User: The target is a DUF6852 domain-containing protein from Saprospiraceae, and the binder is a nanobody. Both are numbered sequentially along the chains shown.
Target sequence: MIQLDQIVAVNSKDTLYKAVASKSNGLILEDLSTGINGFFSGRLYQISPLDSMGLYILGGTMPLKEVYEIFISKEAEIPIPIETATEEEMKLFFQTIIPDYDPYKVKHRDMKKCLRWYHQLKQFSLIKKEENVSE
Starting nanobody: QVQLQESGGGLVQPGGSLRLSCAASGSIPRFVTMGWYRQTPGNQRELVATIDSLGNTDYADSLKGRFTISRENAENTVYLQMNSLKPEDTAIYYCKYDSLTRGGRFEEYWGQGTQVTVSS
The interfaces here are models, and how well each one binds is a computed score, not a laboratory measurement. The first candidate combines two substitutions: asparagine 56 to serine in CDR2 and aspartate 98 to serine in CDR3. How does it do?

Advisor: It far underperforms the parent sequence in silico, so the parent stays. In the parent, the Asn56 side chain hydrogen-bonds to the backbone of the target's Val20, and Asp98 packs against the target's Ser24. With both serines in place, the model no longer settles on a dependable binding arrangement. Serine is shorter than asparagine and lacks aspartate's charge, so either change could plausibly weaken the interface; the pair can't be separated.

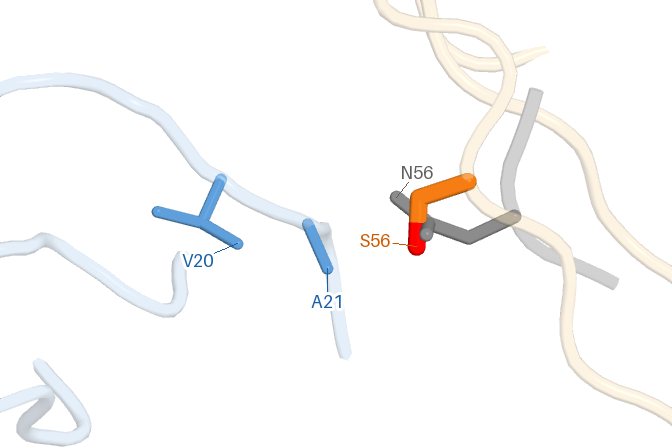
Asparagine 56 to serine near target residues Val20 and Ala21, with the old side chain in gray, the new one in orange and the target in blue. In every panel, a dashed line is a polar contact in that particular model; the description keeps to bonds found in a majority of the models.

User: Next, threonine 33 to arginine in CDR1 together with leucine 100 to isoleucine in CDR3?

Advisor: This candidate also falls far below the parent sequence in silico, and neither substitution is kept. Thr33 had used its side chain to hydrogen-bond to the backbone of the target's Ser22, while Leu100 packed on Ile47 and Pro49. The new pair yields no trustworthy interface. Arginine is much larger than threonine and charged, which may suit this spot poorly, but the isoleucine could share the blame.

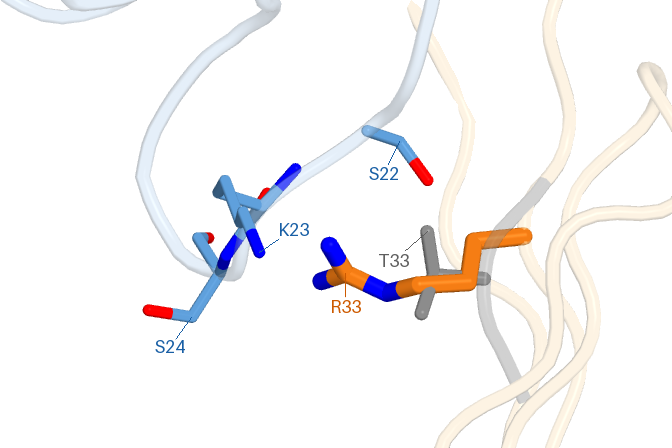
Threonine 33 to arginine near target residues Ser22, Lys23 and Ser24.

User: What about a single substitution in CDR2, leucine 54 to tyrosine?

Advisor: It underperforms in silico, though by less than the two before it, and Leu54 stays. That leucine packs on the target's Gln6, Ala19, Val20 and Ala21, a mostly nonpolar patch. Tyr54 leaves the predicted interface unsettled. A likely factor is tyrosine's polar hydroxyl, which leucine doesn't bring to that patch.

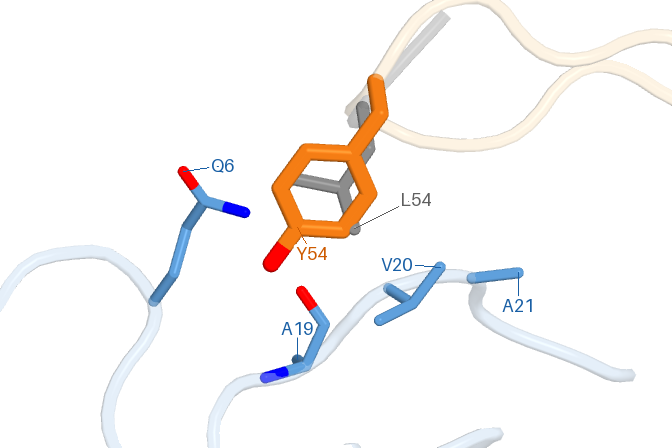
Leucine 54 to tyrosine, laid onto the earlier design's pose, near target residues Gln6, Ala19, Val20 and Ala21.

User: And two phenylalanines at once, replacing asparagine 56 in CDR2 and leucine 100 in CDR3?

Advisor: The double candidate far underperforms the parent sequence in silico and is dropped. Asn56 gives up its hydrogen bond to the Val20 backbone, since phenylalanine's side chain can't form one. Leu100 had been packing on the target's Ile47 and Pro49, and no reliable contacts replace that. The lost hydrogen bond is a reasonable suspect, but the larger ring at position 100 may matter as much.

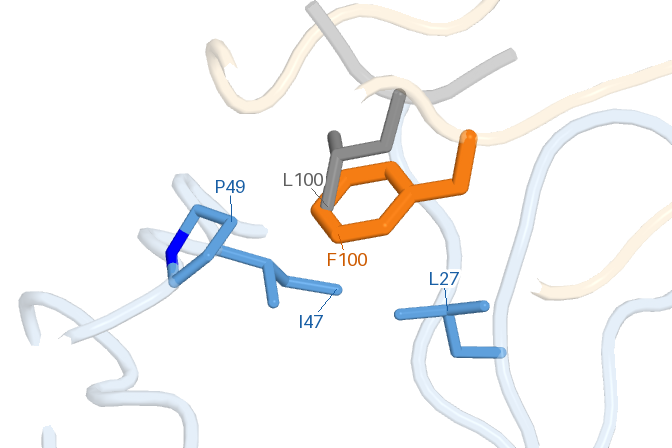
Leucine 100 to phenylalanine near target residues Leu27, Ile47 and Pro49.

User: Try phenylalanine 31 to leucine in CDR1 with glycine 104 to phenylalanine in CDR3.

Advisor: Far worse than the parent sequence in silico; both positions revert. Phe31 reaches five target residues, Gln6, Val8, Ala19, Leu27 and Pro49, whereas Gly104 only grazes Gln46 and Ile47. The modelled complex loses its definition once both change. Leucine is smaller than phenylalanine and has no ring, so it probably fills that broad site less well, though a bulky side chain in place of Gly104 could also disturb the loop.

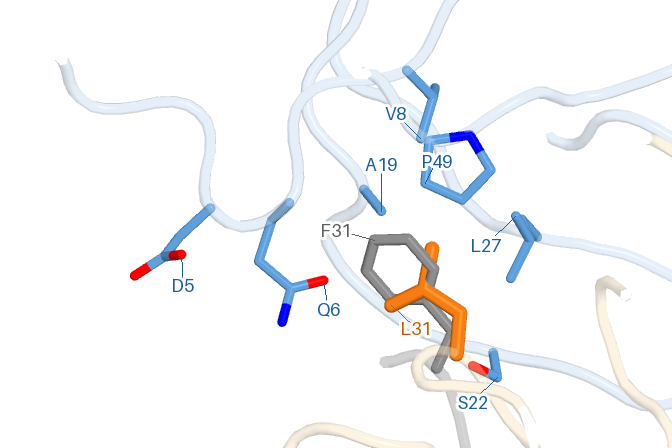
Phenylalanine 31 to leucine near target residues Asp5, Gln6, Val8, Ala19, Ser22, Leu27 and Pro49.

User: Back to CDR2: leucine 54 to tryptophan?

Advisor: This one outperforms the parent sequence in silico, so Trp54 is carried forward. It still packs on the target's Ala19, Val20 and Ala21, though it drops Gln6. Elsewhere, Asp98 gains a hydrogen bond to the Asn25 backbone and Thr33 packs on Lys23, while Asn56 loses its hydrogen bond to Val20. Tryptophan's large, mostly nonpolar surface seems to suit this patch, where tyrosine didn't.

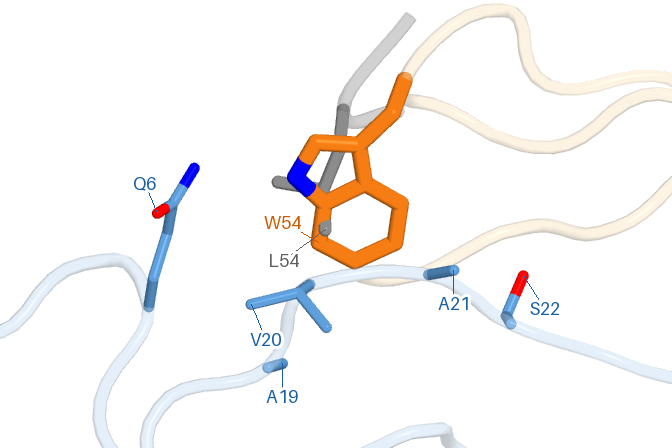
Leucine 54 to tryptophan near target residues Gln6, Ala19, Val20, Ala21 and Ser22.

User: With Trp54 in the parent, what happens with phenylalanine 31 to serine and tryptophan 54 to valine?

Advisor: The pair far underperforms in silico, and Phe31 and Trp54 both remain. Phe31 was packing on Gln6, Val8, Ala19, Leu27 and Pro49, and Trp54 on Ala19, Val20 and Ala21. Afterward, no convincing interface is predicted. Both replacements are much smaller, and serine is polar too, so a loss of nonpolar surface is the likely reason.

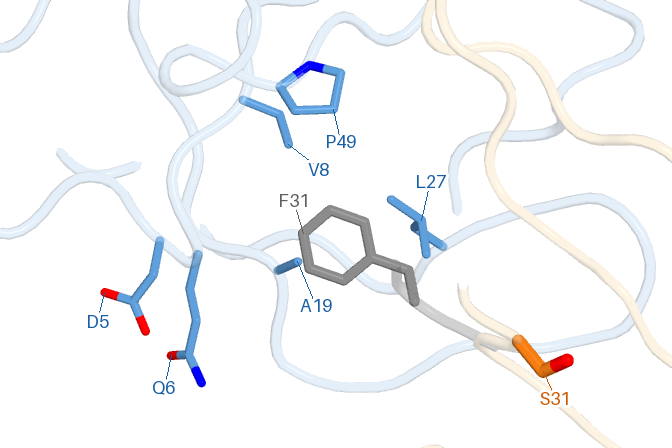
Phenylalanine 31 to serine, laid onto the earlier design's pose, near target residues Asp5, Gln6, Val8, Ala19, Leu27 and Pro49.

User: Suppose phenylalanine 31 becomes leucine again, this time with leucine 100 to tryptophan?

Advisor: It far underperforms the parent sequence in silico, and neither change is retained. Here the contacts can be compared. Leu31 keeps only Pro49 of the five target residues Phe31 touched. Trp100 gives up Pro49 but holds Ile47 and adds Gly26, Leu27 and Gly42. Asp98 also loses its contacts with Ser24. The wider reach of Trp100 doesn't offset the rest, and the smaller side chain at 31 probably contributes.

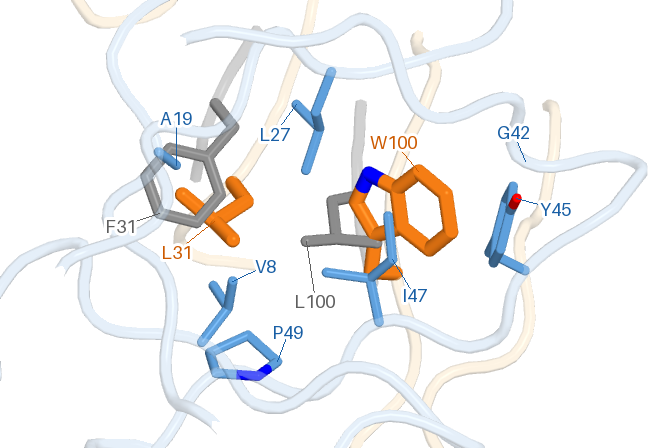
Phenylalanine 31 to leucine and leucine 100 to tryptophan near target residues Val8, Ala19, Leu27, Gly42, Tyr45, Ile47 and Pro49.

User: How about arginine 102 to threonine in CDR3?

Advisor: It performs about on par with the parent sequence in silico, so the parent is left as it was. Arg102 packs on the target's Ser52, and Thr102 does the same. Since a shorter, uncharged side chain keeps that contact, arginine's charge appears to matter little here.

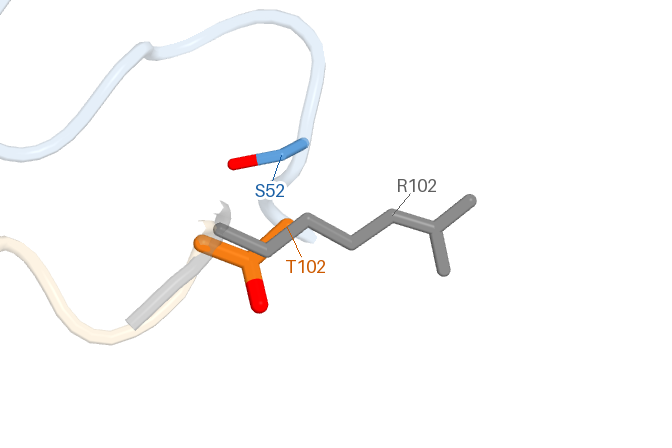
Arginine 102 to threonine near target residue Ser52.

User: Now arginine 30 to lysine in CDR1 plus glycine 103 to serine in CDR3?

Advisor: The combination outperforms in silico, and both Lys30 and Ser103 join the parent sequence. Lys30 preserves the salt bridge with the target's Asp51 and the hydrogen bond to the Asp5 backbone, and it now packs on Pro49. Ser103 loses the backbone hydrogen bond that Gly103 made to Gln46. Thr33 and Asn56 regain hydrogen bonds to the backbones of Ser22 and Val20. Keeping a positive charge opposite Asp51 fits the result, but the gain belongs to the pair.

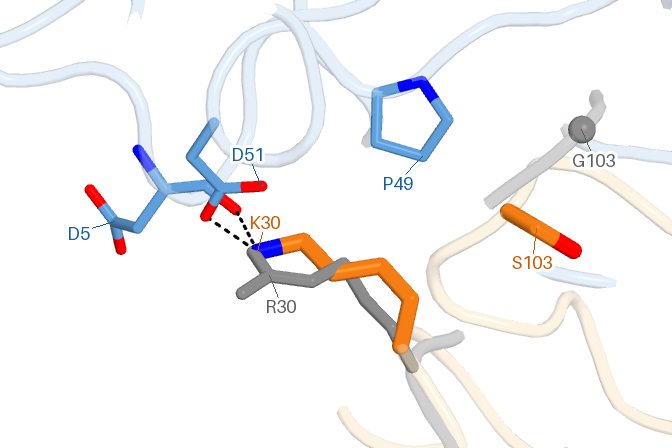
Arginine 30 to lysine and glycine 103 to serine near target residues Asp5, Pro49 and Asp51.

User: What of arginine 102 to tyrosine with glutamate 108 to arginine, both in CDR3?

Advisor: In silico, this candidate is level with the parent sequence, and neither substitution is adopted. Residue 102 keeps its backbone hydrogen bond to the target's Ser52, and Tyr102 also packs on that serine. Residue 108 only brushes Ser24 before and after, so even its reversal of charge has little to act on.

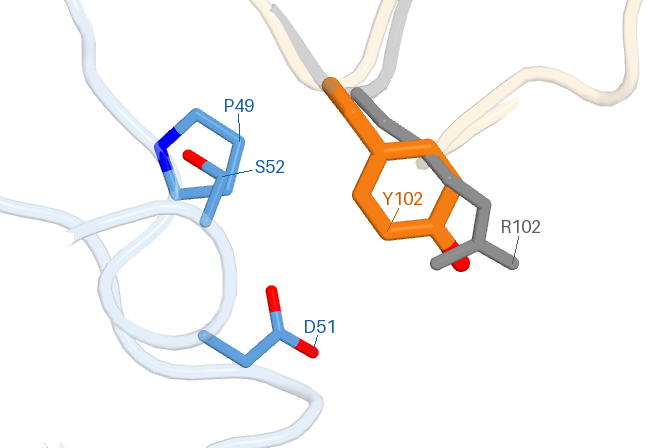
Arginine 102 to tyrosine near target residues Pro49, Asp51 and Ser52.

User: And lysine 30 to phenylalanine alongside tryptophan 54 to leucine?

Advisor: It far underperforms the parent sequence in silico, so Lys30 and Trp54 stay. Phenylalanine has no charge with which to keep the salt bridge to Asp51, nor can its side chain replace the hydrogen bond to the Asp5 backbone. Trp54 had packed on Ala19, Val20, Ala21 and Ser22. The prediction offers no stable set of contacts for the new pair, and the two effects can't be told apart.

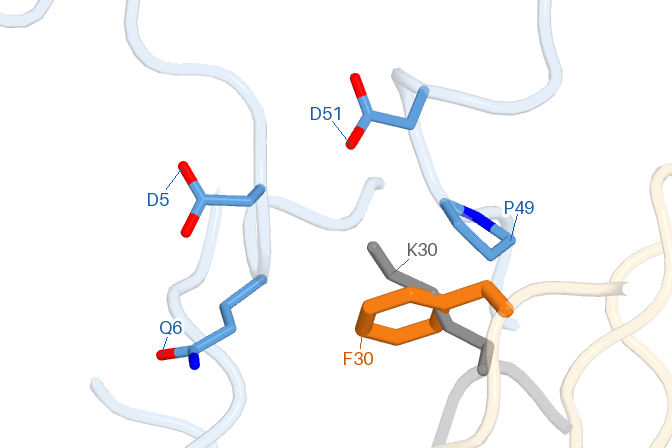
Lysine 30 to phenylalanine near target residues Asp5, Gln6, Pro49 and Asp51.

User: Then tryptophan 54 to glycine, alone?

Advisor: That far underperforms in silico, and here the effect is isolated to one position. Trp54 covers the target's Ala19, Val20, Ala21 and Ser22; glycine has no side chain to cover anything, and the modelled interface loses its confidence. The parent sequence keeps its tryptophan.

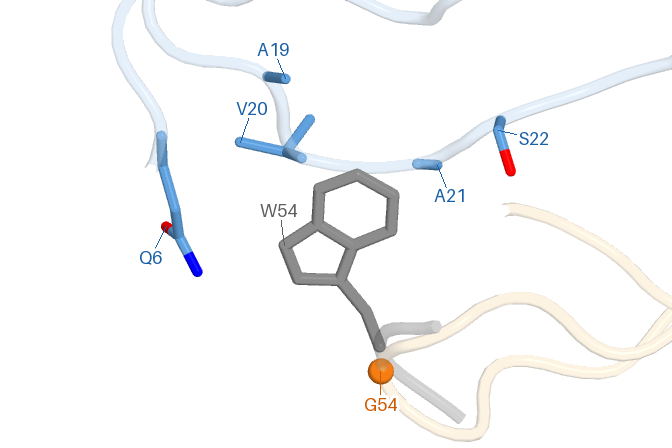
Tryptophan 54 to glycine, laid onto the earlier design's pose, near target residues Gln6, Ala19, Val20, Ala21 and Ser22.

User: Consider proline 29 to glycine in CDR1 with phenylalanine 106 to tryptophan in CDR3.

Advisor: This candidate outperforms the parent sequence in silico, and Gly29 and Trp106 are carried forward. Residue 29 has no steady contact with the target either way. Trp106 keeps Phe106's packing on Asn25, Gly26, Leu27 and Gly42 but not on Ile47. Phe31 gains Val8 and a backbone hydrogen bond to Ser22, while Asn56 loses its hydrogen bond to Val20. These mixed exchanges don't clearly explain the improvement or say which substitution drives it.

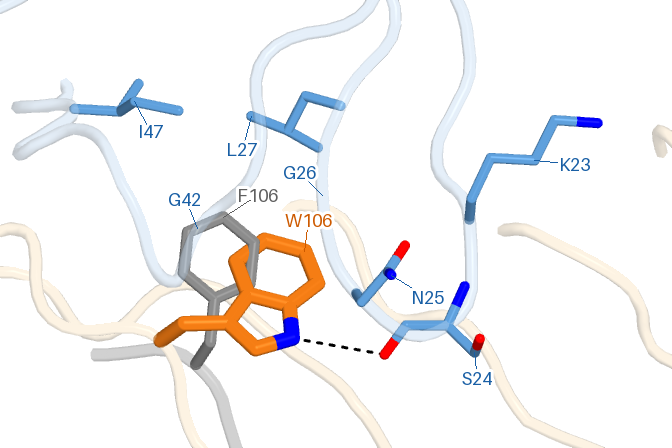
Phenylalanine 106 to tryptophan near target residues Lys23, Ser24, Asn25, Gly26, Leu27, Gly42 and Ile47.

User: What about asparagine 56 to aspartate with leucine 100 to tyrosine?

Advisor: It underperforms in silico, and both residues revert. Position 56 now only skims Val20 and Ala21, with either side chain. Tyr100 swaps Pro49 for Leu27, keeps Ile47 and gains a hydrogen bond to the backbone of the target's Tyr45. Meanwhile Trp106 loses Leu27, and Phe31 loses its backbone hydrogen bond to Ser22. The new hydrogen bond evidently doesn't make up for the other changes, though the contacts don't single out a cause.

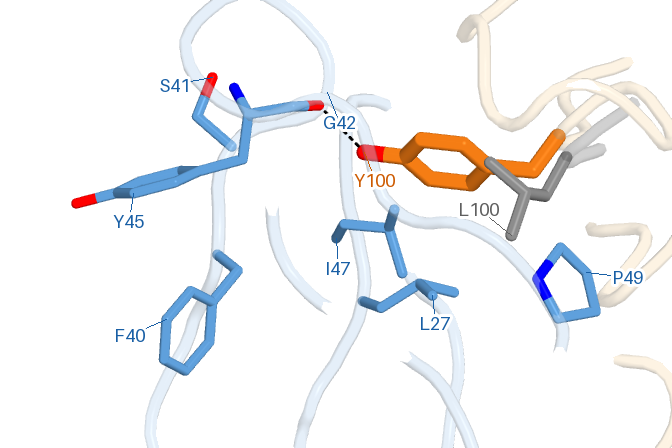
Leucine 100 to tyrosine near target residues Leu27, Phe40, Ser41, Gly42, Tyr45, Ile47 and Pro49.

User: And lysine 30 to tyrosine with threonine 101 to phenylalanine in CDR3?

Advisor: This pair underperforms the parent sequence in silico, so it isn't kept. Tyr30 packs on Pro49 and Ser52 but loses the salt bridge with Asp51 and the hydrogen bond to the Asp5 backbone. Residue 101 gives up only a faint touch on Pro49. Losing the positive charge beside Asp51 is the likeliest reason, though Phe101 can't be ruled out.

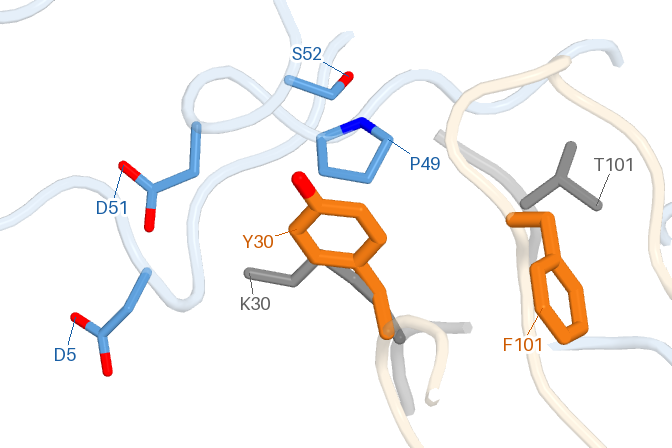
Lysine 30 to tyrosine and threonine 101 to phenylalanine near target residues Asp5, Pro49, Asp51 and Ser52.

User: That was the last candidate. Which sequence is best overall?

Advisor: The best is the parent sequence as it now stands, with Gly29, Lys30, Trp54, Ser103 and Trp106. It far outperforms the starting nanobody in silico; whether it binds in reality is unknown.
Final nanobody: QVQLQESGGGLVQPGGSLRLSCAASGSIGKFVTMGWYRQTPGNQRELVATIDSWGNTDYADSLKGRFTISRENAENTVYLQMNSLKPEDTAIYYCKYDSLTRSGRWEEYWGQGTQVTVSS

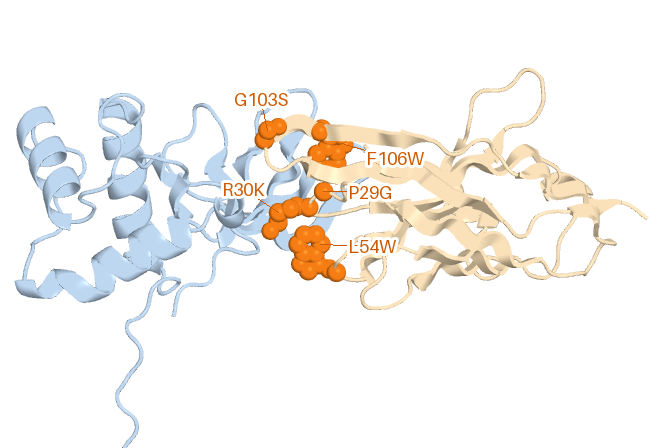
The whole final complex, with the target in pale blue, the binder in pale orange and the side chains that differ from the start as orange spheres.

User: So what does this target want from a binder?

Advisor: The predictions favor a large, mostly nonpolar side chain at position 54, over the target's Ala19, Val20 and Ala21. Tryptophan is the clearest choice, since tyrosine and glycine each fail there alone. They also favor phenylalanine at 31, spanning Gln6, Val8, Ala19 and Leu27, and leucine at 100, against Ile47 and Pro49. Every replacement at those two positions did worse, but always alongside another change.

Position 30 appears to need a positive charge for Asp51: arginine and lysine both keep the salt bridge, while the aromatic replacements, again tested in pairs, did worse. Thr33 and Asp52 suit the Ser22 edge with small or acidic side chains that can hydrogen-bond, although Asp52 was never varied. Tryptophan at 106 looks favorable beside Asn25, Gly26, Leu27 and Gly42, with credit shared with Gly29. Position 102 is tolerant, so it offers room for changes made for other reasons.

What to avoid, on these predictions, is shrinking residue 54, removing the charge at 30, or trading away Phe31 or Leu100 in the hope that new contacts elsewhere will compensate.